# A nanobody against Escherichia coli alpha-galactosidase

Target, alpha-galactosidase from Escherichia coli: MMSAPKITFIGAGSTIFVKNILGDVFHREALKTAHIALMDIDPTRLEESHIVVRKLMDSAGASGKITCHTQQKEALQDADFVVVAFSDWRL

Starting nanobody, numbered sequentially along the chain: QVQLQESGGGLVQPGGSLRLSCAASGLTSGKYSTSWYRQAPGKERELVATTRPLKGITQYADSVKGRFTISRDNAKNTVSLQMNSLKPEDTAVYYCNLFLFTTTTAEEYWGQGTQVTVSS

In silico complex, binder last:
């Protein structure tokens, strides 16, 4: 049994960007078990992003876990894919 | 390990009230967002109420505004959902969801759910 992929979003406080990318990701059945790691330096924005991503995953039938991170190193650990939001490129 | 236990569900007549509780064990320290979700048969799970302690606000689904109140007792590590003026469409399994921030990381925890049935 293959382990679930880890997809890390840098600048995840950009919730529209995260939502659009995850909508495309979950068209692929193999990615519906993915661990979604959300990284942003602002934990208040991560509270919002968690709600948005939870809703999206429930609607797509995705079963992976959601984690949030304010430190990039933790978010990137063991990531299989990394997505960076341009609006947060100052990171 | 953090564990969540819901209680307070049951059968109630339309117009009645119930108070759901979610007891958290295994919490150390940290701030956390708490939410209630519900899932009716054949429907996708929906958010009912959530706290956003870092923003200092609470939010409710439009279908329950004015009827439901989320509250929290930090001393007892419990979250409650007061449900008034219950309607048959509120029938669902209600889930407690906790999103616990440690210093740098947050992780999602779920309870097992409690059934609420609104019926004559």
């Amino acid at each position: 049994m293959m382990s679930a992929p880890k997809i890390t979003f840098i600048g995840a406080g950009s919730t529209i960007f995260v939502k659009n990318i995850l909508g495309d990701v979950f068209h692929r059945e193999a990615l519906k078990t993915a661990h979604i790691a959300l990284m942003d330096i602002d934990p208040t924005r991560l509270e919002e992003s968690h709600i948005v991503v939870r809703k999206l995953m429930d609607s797509a039938g995705a079963s992976g876990k959601i984690t949030c991170h304010t430190q990039q190193k933790e978010a990137l650990q063991d990531a299989d894919f990394v997505v960076v939001a341009f609006s947060d490129w100052r990171l | 390990q953090v564990q969540l236990q819901e209680s307070g569900g049951g059968l109630v007549q339309p117009g009645g009230s119930l108070r759901l509780s979610c007891a958290a064990s295994g919490l150390t320290s940290g701030k956390y967002s708490t939410s209630w979700y519900r899932q009716a048969p054949g429907k996708e799970r929906e958010l009912v109420a959530t706290t956003r302690p870092l923003k200092g606000i609470t939010q409710y689904a439009d279908s329950v505004k004015g009827r439901f109140t989320i509250s929290r007792d930090n001393a007892k590590n419990t979250v409650s959902l007061q449900m008034n003026s219950l309607k048959p469409e509120d029938t669902a399994v209600y889930y407690c969801n906790l999103f616990l921030f440690t210093t740098t990381t947050a992780e999602e925890y779920w309870g097992q759910g409690t059934q609420v049935t609104v019926s004559s």

All structures here are predicted by computation, and each effect is calculated at the modelled interface rather than measured.

## CDR3 and CDR2 along the target's helix and strand

What happens when the first step changes the binder's Glu108 to Asp, in CDR3?

Prediction: The modelled interaction gets far weaker, and the nanobody has no reliable placement. Glu108 hydrogen bonds to the target's His50 and forms a salt bridge with its Arg54. Asp keeps the charge but is one carbon shorter, so it probably cannot reach these partners as well. The starting design remains the parent sequence.

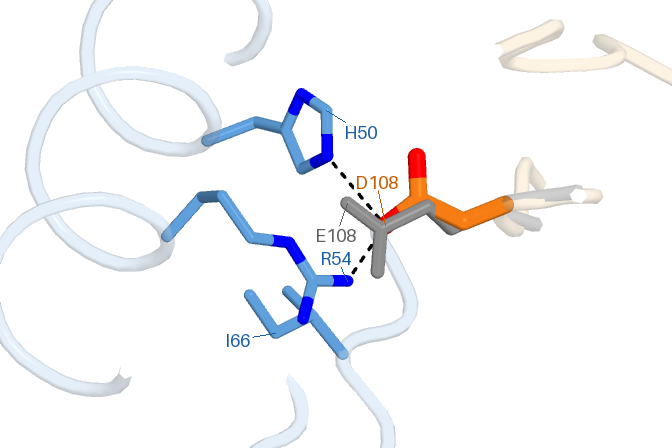
Glu108 to Asp beside the target's His50, Arg54 and Ile66, with the old side chain gray, the new one orange and target residues blue. Dashes in these pictures mark polar contacts in a single prediction; the text goes by what most predictions agree on, which may be fewer bonds.

How does the binder respond to Arg52 to Thr, in CDR2?

Prediction: The modelled interaction weakens sharply, leaving the binding position uncertain. Arg52 lies against the target's Glu48 and pairs with its negative charge. Short, neutral Thr offers neither the reach nor the charge, and either loss could matter. Arg stays.

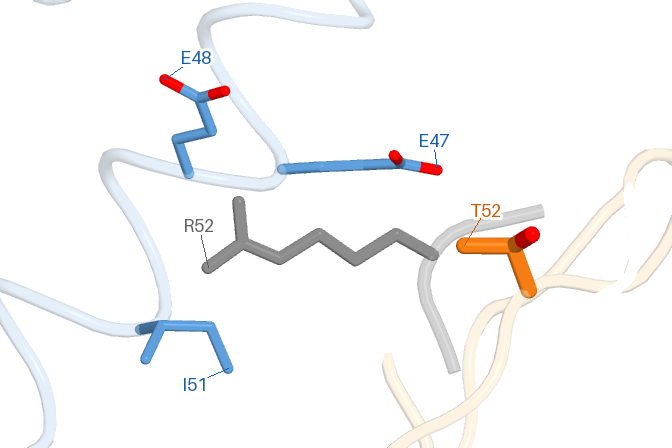
Arg52 to Thr, overlaid on the parent's pose, with the target's Glu47, Glu48 and Ile51.

What about the binder's Phe99 to Glu, in CDR3?

Prediction: This gives a much weaker modelled interaction and no dependable complex. The Phe ring rests on the target's His50 and Cys68, where a helix meets a strand. Glu would have to shed water to put its charge there, which is probably too costly. The replacement is dropped.

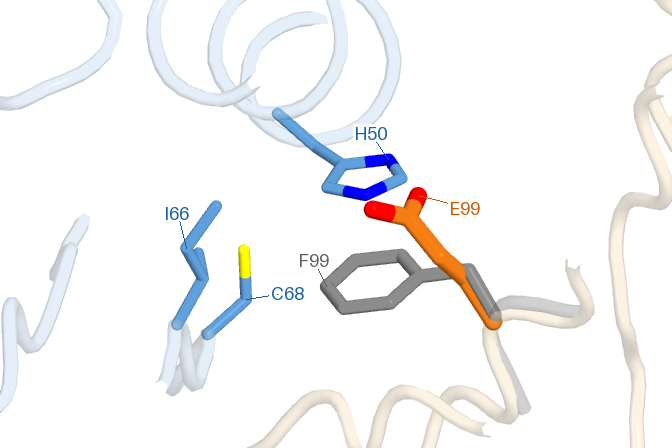
Phe99 to Glu, overlaid on the parent's pose, with the target's His50, Ile66 and Cys68.

Further along CDR3, what follows from Ala106 to Pro?

Prediction: The modelled interaction is far weaker, with no trustworthy docking arrangement. The binder's Ala106 hydrogen bonds to the target's Cys68, backbone to backbone. Proline lacks an amide hydrogen and restricts the chain's shape, so it likely disrupts this pairing. Ala is retained.

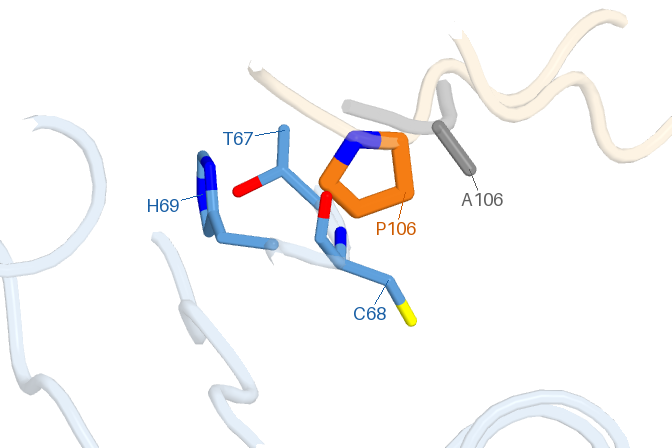
Ala106 to Pro, overlaid on the parent's pose, with the target's Thr67, Cys68 and His69.

In CDR2, what does the binder's Leu54 to Trp do?

Prediction: It greatly weakens the modelled interaction, and the nanobody's placement becomes doubtful. Leu54 nestles against the target's Pro43 and Glu47, with a backbone hydrogen bond to Glu47. Trp is also hydrophobic, but its large ring system may crowd the helix and displace the loop. The parent sequence keeps Leu.

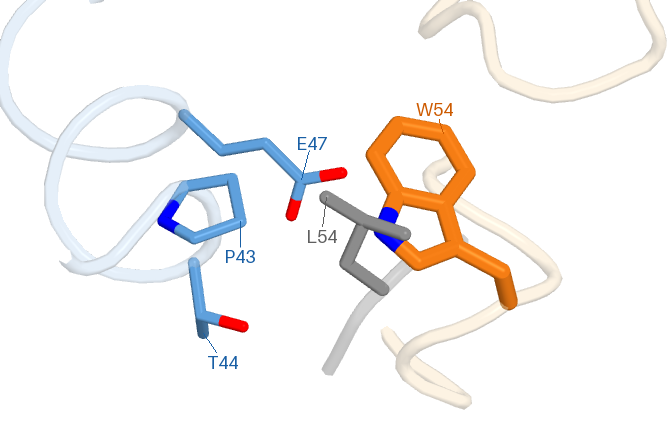
Leu54 to Trp, overlaid on the parent's pose, with the target's Pro43, Thr44 and Glu47.

How does the binder fare with Glu108 to Asn?

Prediction: Again the modelled interaction is much weaker, and no convincing complex emerges. Asn can hydrogen bond, but cannot reproduce Glu's salt bridge to the target's Arg54. Asp and Asn are both shorter than Glu, which suggests that reach toward the target's His50 and Arg54 matters and that charge alone is insufficient. Glu stays.

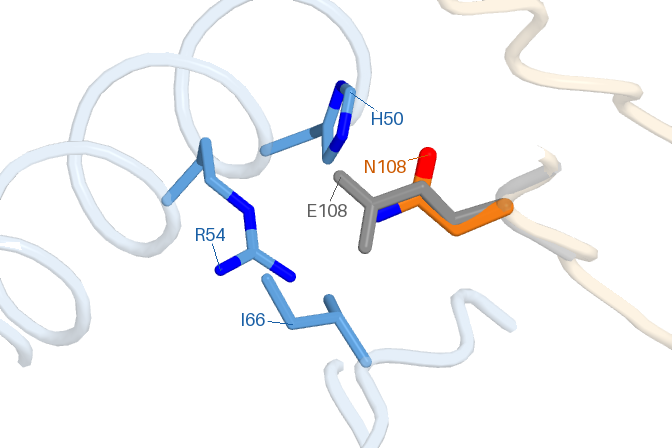
Glu108 to Asn, overlaid on the parent's pose, with the target's His50, Arg54 and Ile66.

## Around the target's His50 and Glu47

What is the effect of the binder's Phe99 to Leu?

Prediction: The modelled interaction gets stronger. Leu covers the target's His50 and Cys68 as Phe does, and the binder's Thr50 gains contact with the target's Ile51. Unlike Glu, Leu keeps this spot nonpolar, and its smaller size may let the surfaces settle together. The Leu99 variant becomes the parent sequence.

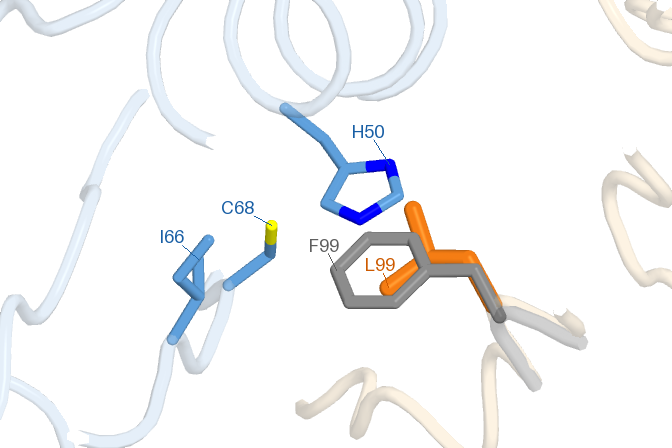
Phe99 to Leu with the target's His50, Ile66 and Cys68.

In CDR1, what comes of the binder's Ser33 to Thr?

Prediction: The result is a weaker modelled interaction. Both residues hydrogen bond to the target's Glu47, but with Thr present, the binder's Thr50 and Arg52 lose touch with the target's Ile51. The extra methyl group may nudge these neighbours away. Ser is kept.

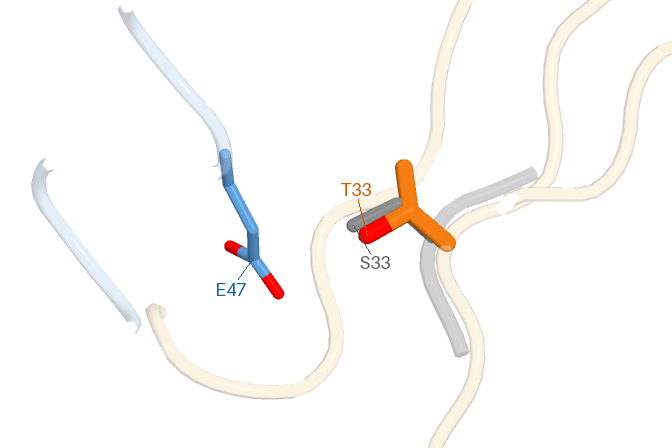
Ser33 to Thr with the target's Glu47.

Where does Phe101 to Met, in CDR3, leave the binder?

Prediction: The modelled interaction becomes far weaker, and the complex cannot be placed with confidence. In this parent sequence, Phe101 sits against the target's Pro43, Leu46 and Glu47. Met is hydrophobic too, but its flexible chain probably cannot stand in for a broad, rigid ring. Phe remains.

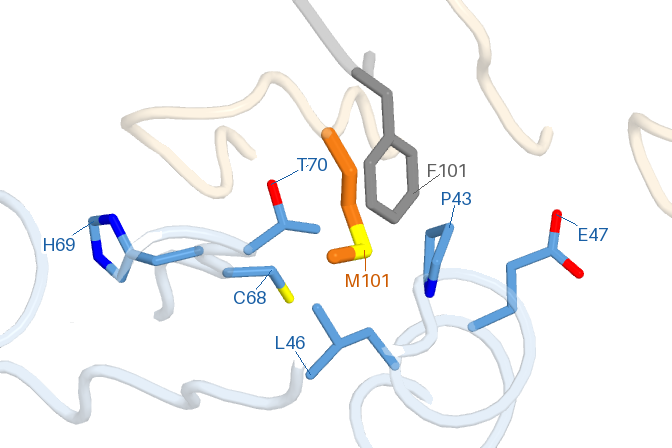
Phe101 to Met, overlaid on the parent's pose, with the target's Pro43, Leu46, Glu47, Cys68, His69 and Thr70.

And the binder's Lys55 to Leu, in CDR2?

Prediction: This step strengthens the modelled interaction. Lys55 forms a salt bridge with the target's Glu48 in the starting design, but in the current parent sequence it only grazes the target's Thr44 and Glu47. Leu settles against all three, probably using their carbon-rich portions. Even acidic residues offer some nonpolar surface.

The neighbours also rearrange. The binder's Arg52 leaves the target's Glu48 for a salt bridge with Glu47 and a hydrogen bond to His50. The binder's Glu108 gains contact with the target's Ile66, while its Thr50 loses the target's Ile51. Leu55 joins Leu99 in the parent sequence.

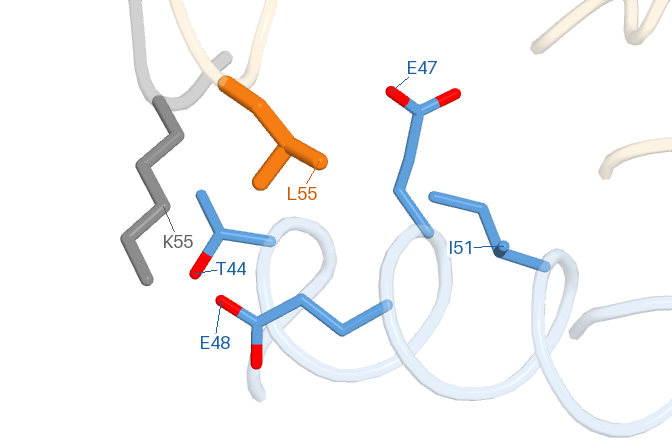
Lys55 to Leu with the target's Thr44, Glu47, Glu48 and Ile51.

What does the binder's Phe101 to Ile produce?

Prediction: A much weaker modelled interaction results. Ile still touches the target's Glu47, as Phe does, but the binder's Arg52 loses its salt bridge to that residue. The binder's Thr104 also loses a backbone hydrogen bond to the target's Thr70, and Thr105 loses its hydrogen bond to the target's Glu74. Taken with Met, this suggests that the ring helps hold the surrounding loops in position. Phe stays.

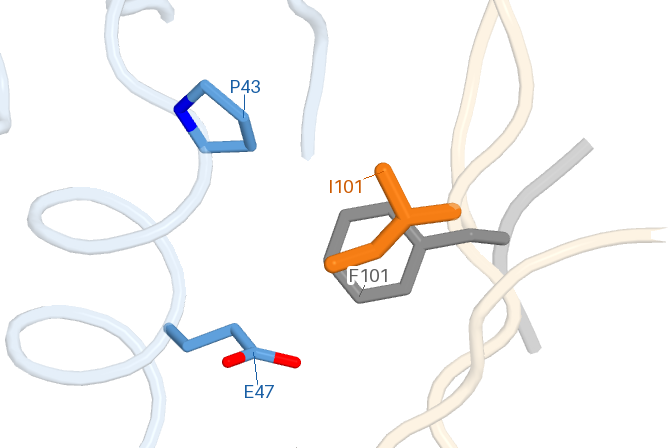
Phe101 to Ile with the target's Pro43 and Glu47.

## The CDR3 loop and the flank of CDR2

What happens with the binder's Thr104 to His, in CDR3?

Prediction: The modelled interaction is essentially unchanged. His preserves the backbone hydrogen bonding to the target's Thr70 and the contact with its Gln71, but gives up Thr's hydrogen bond to its Glu74. This position seems to work mainly through its backbone. With nothing gained, the parent sequence keeps Thr.

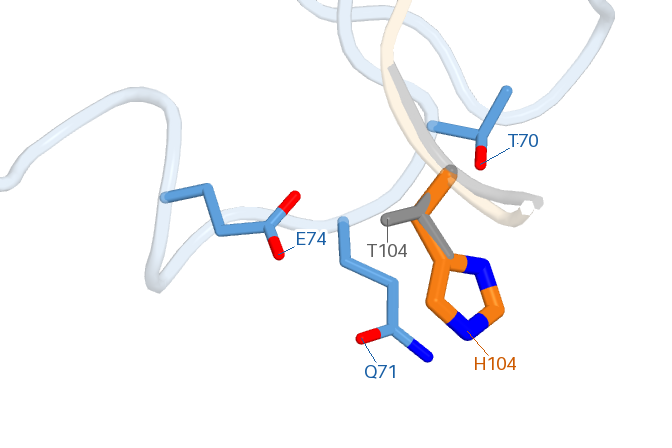
Thr104 to His with the target's Thr70, Gln71 and Glu74.

How does Ile57 to Thr, in the binder's CDR2, turn out?

Prediction: The modelled interaction gets weaker. Neither residue makes lasting contact with the target. Yet the binder's Arg52 loses its salt bridge to the target's Glu47 and its hydrogen bond to His50, and the binder's Leu55 loses contact with that same Glu47. The effect appears indirect, perhaps through the shape of CDR2. The replacement is set aside.

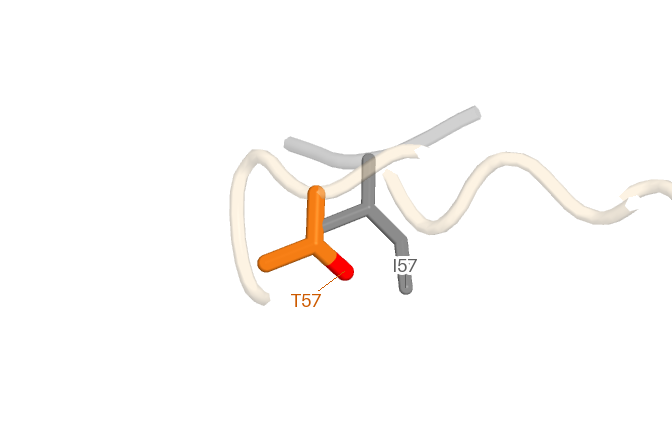
Ile57 to Thr, with no target residue near enough to draw.

What follows when CDR3 takes Thr103 to Gly?

Prediction: The modelled interaction grows stronger. The binder's Thr103 only brushes the target's Thr70, and Gly makes no persistent contact. In CDR2, Leu54 and Leu55 gain backbone hydrogen bonds to the target's Glu47. The binder's Arg52 returns to rest against the target's Glu48, giving up its Glu47 salt bridge, His50 hydrogen bond and Ile51 contact.

Glycine's backbone freedom may let the nanobody seat itself differently, though the contacts do not establish why. Gly103 is carried into the parent sequence.

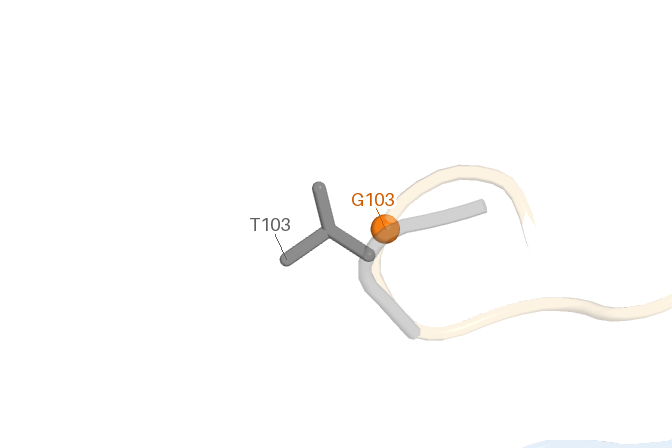
Thr103 to Gly, with no target residue near enough to draw.

With Gly103 present, what does the binder's Ile57 to Thr do?

Prediction: This time the modelled interaction stays about the same. Again, neither side chain holds on to the target. The Arg52 bonds lost in the earlier attempt are already absent from this parent sequence, which may explain why the same replacement now costs so little. Ile is retained.

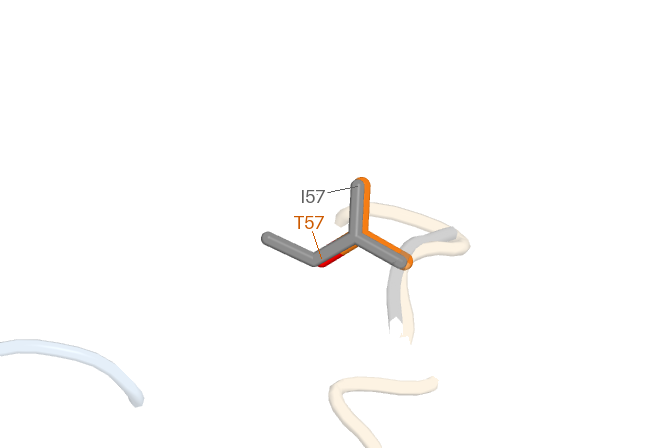
Ile57 to Thr, with no target residue close enough to show.

What is the outcome of the binder's Leu99 to Asn?

Prediction: The modelled interaction weakens greatly. Asn still touches the target's His50 but loses Cys68, and the binder's Leu54 loses contact with the target's Thr44. Asn is close to Leu in size, so polarity is the likely problem. That fits the whole series at this position, where Phe and Leu fare much better than Glu and Asn. Leu stays.

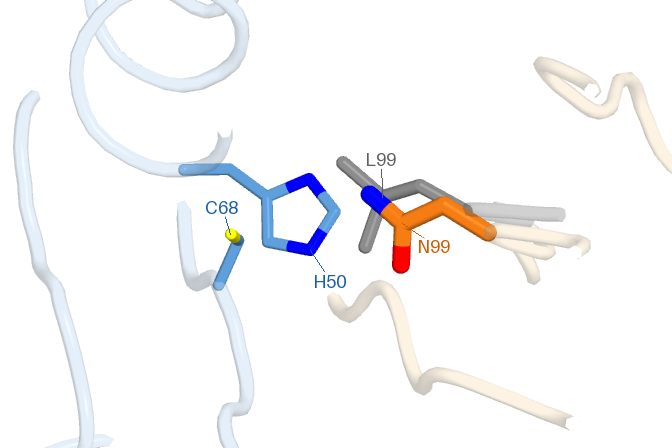
Leu99 to Asn with the target's His50 and Cys68.

## The whole interface

The best design combines Phe99 to Leu, Lys55 to Leu and Thr103 to Gly. Its complex is confidently predicted, and its modelled interaction is far stronger than that of the starting nanobody.

Final sequence: QVQLQESGGGLVQPGGSLRLSCAASGLTSGKYSTSWYRQAPGKERELVATTRPLLGITQYADSVKGRFTISRDNAKNTVSLQMNSLKPEDTAVYYCNLLLFTGTTAEEYWGQGTQVTVSS

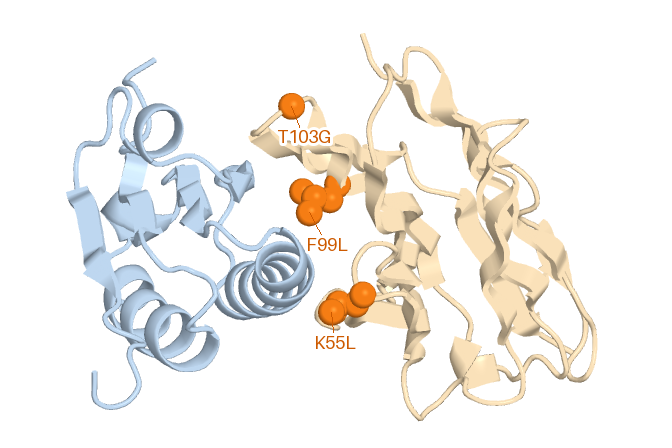
The final complex, with the target pale blue, the binder pale orange and the side chains that differ from the start as orange spheres.

What does this target want from a binder? Along the helix carrying its Glu47, the predictions favor Leu at binder positions 54 and 55, a small hydrogen-bonding Ser at 33 and the aromatic Phe at 101. They also favor the long Arg52, although it makes no salt bridge in the final model. Over the target's His50 and Cys68 they favor a compact nonpolar side chain at 99, with Glu108 reaching the target's His50 and Arg54.

In CDR3, the predictions favor Gly103 and backbone pairing from positions 104 and 106 to the target's Thr70 and Cys68. The binder's Thr105 adds hydrogen bonds to the target's His69 and Glu74. In the framework, Tyr37 and Trp110 rest on the target's Arg54, Arg45 pairs with its Asp58 and Glu44 hydrogen bonds to its Ser59, though no step varies these binder positions.

The predictions disfavor shortening binder positions 52 or 108, enlarging 33 or 54, putting a polar group at 99, removing the ring at 101 and placing proline at 106.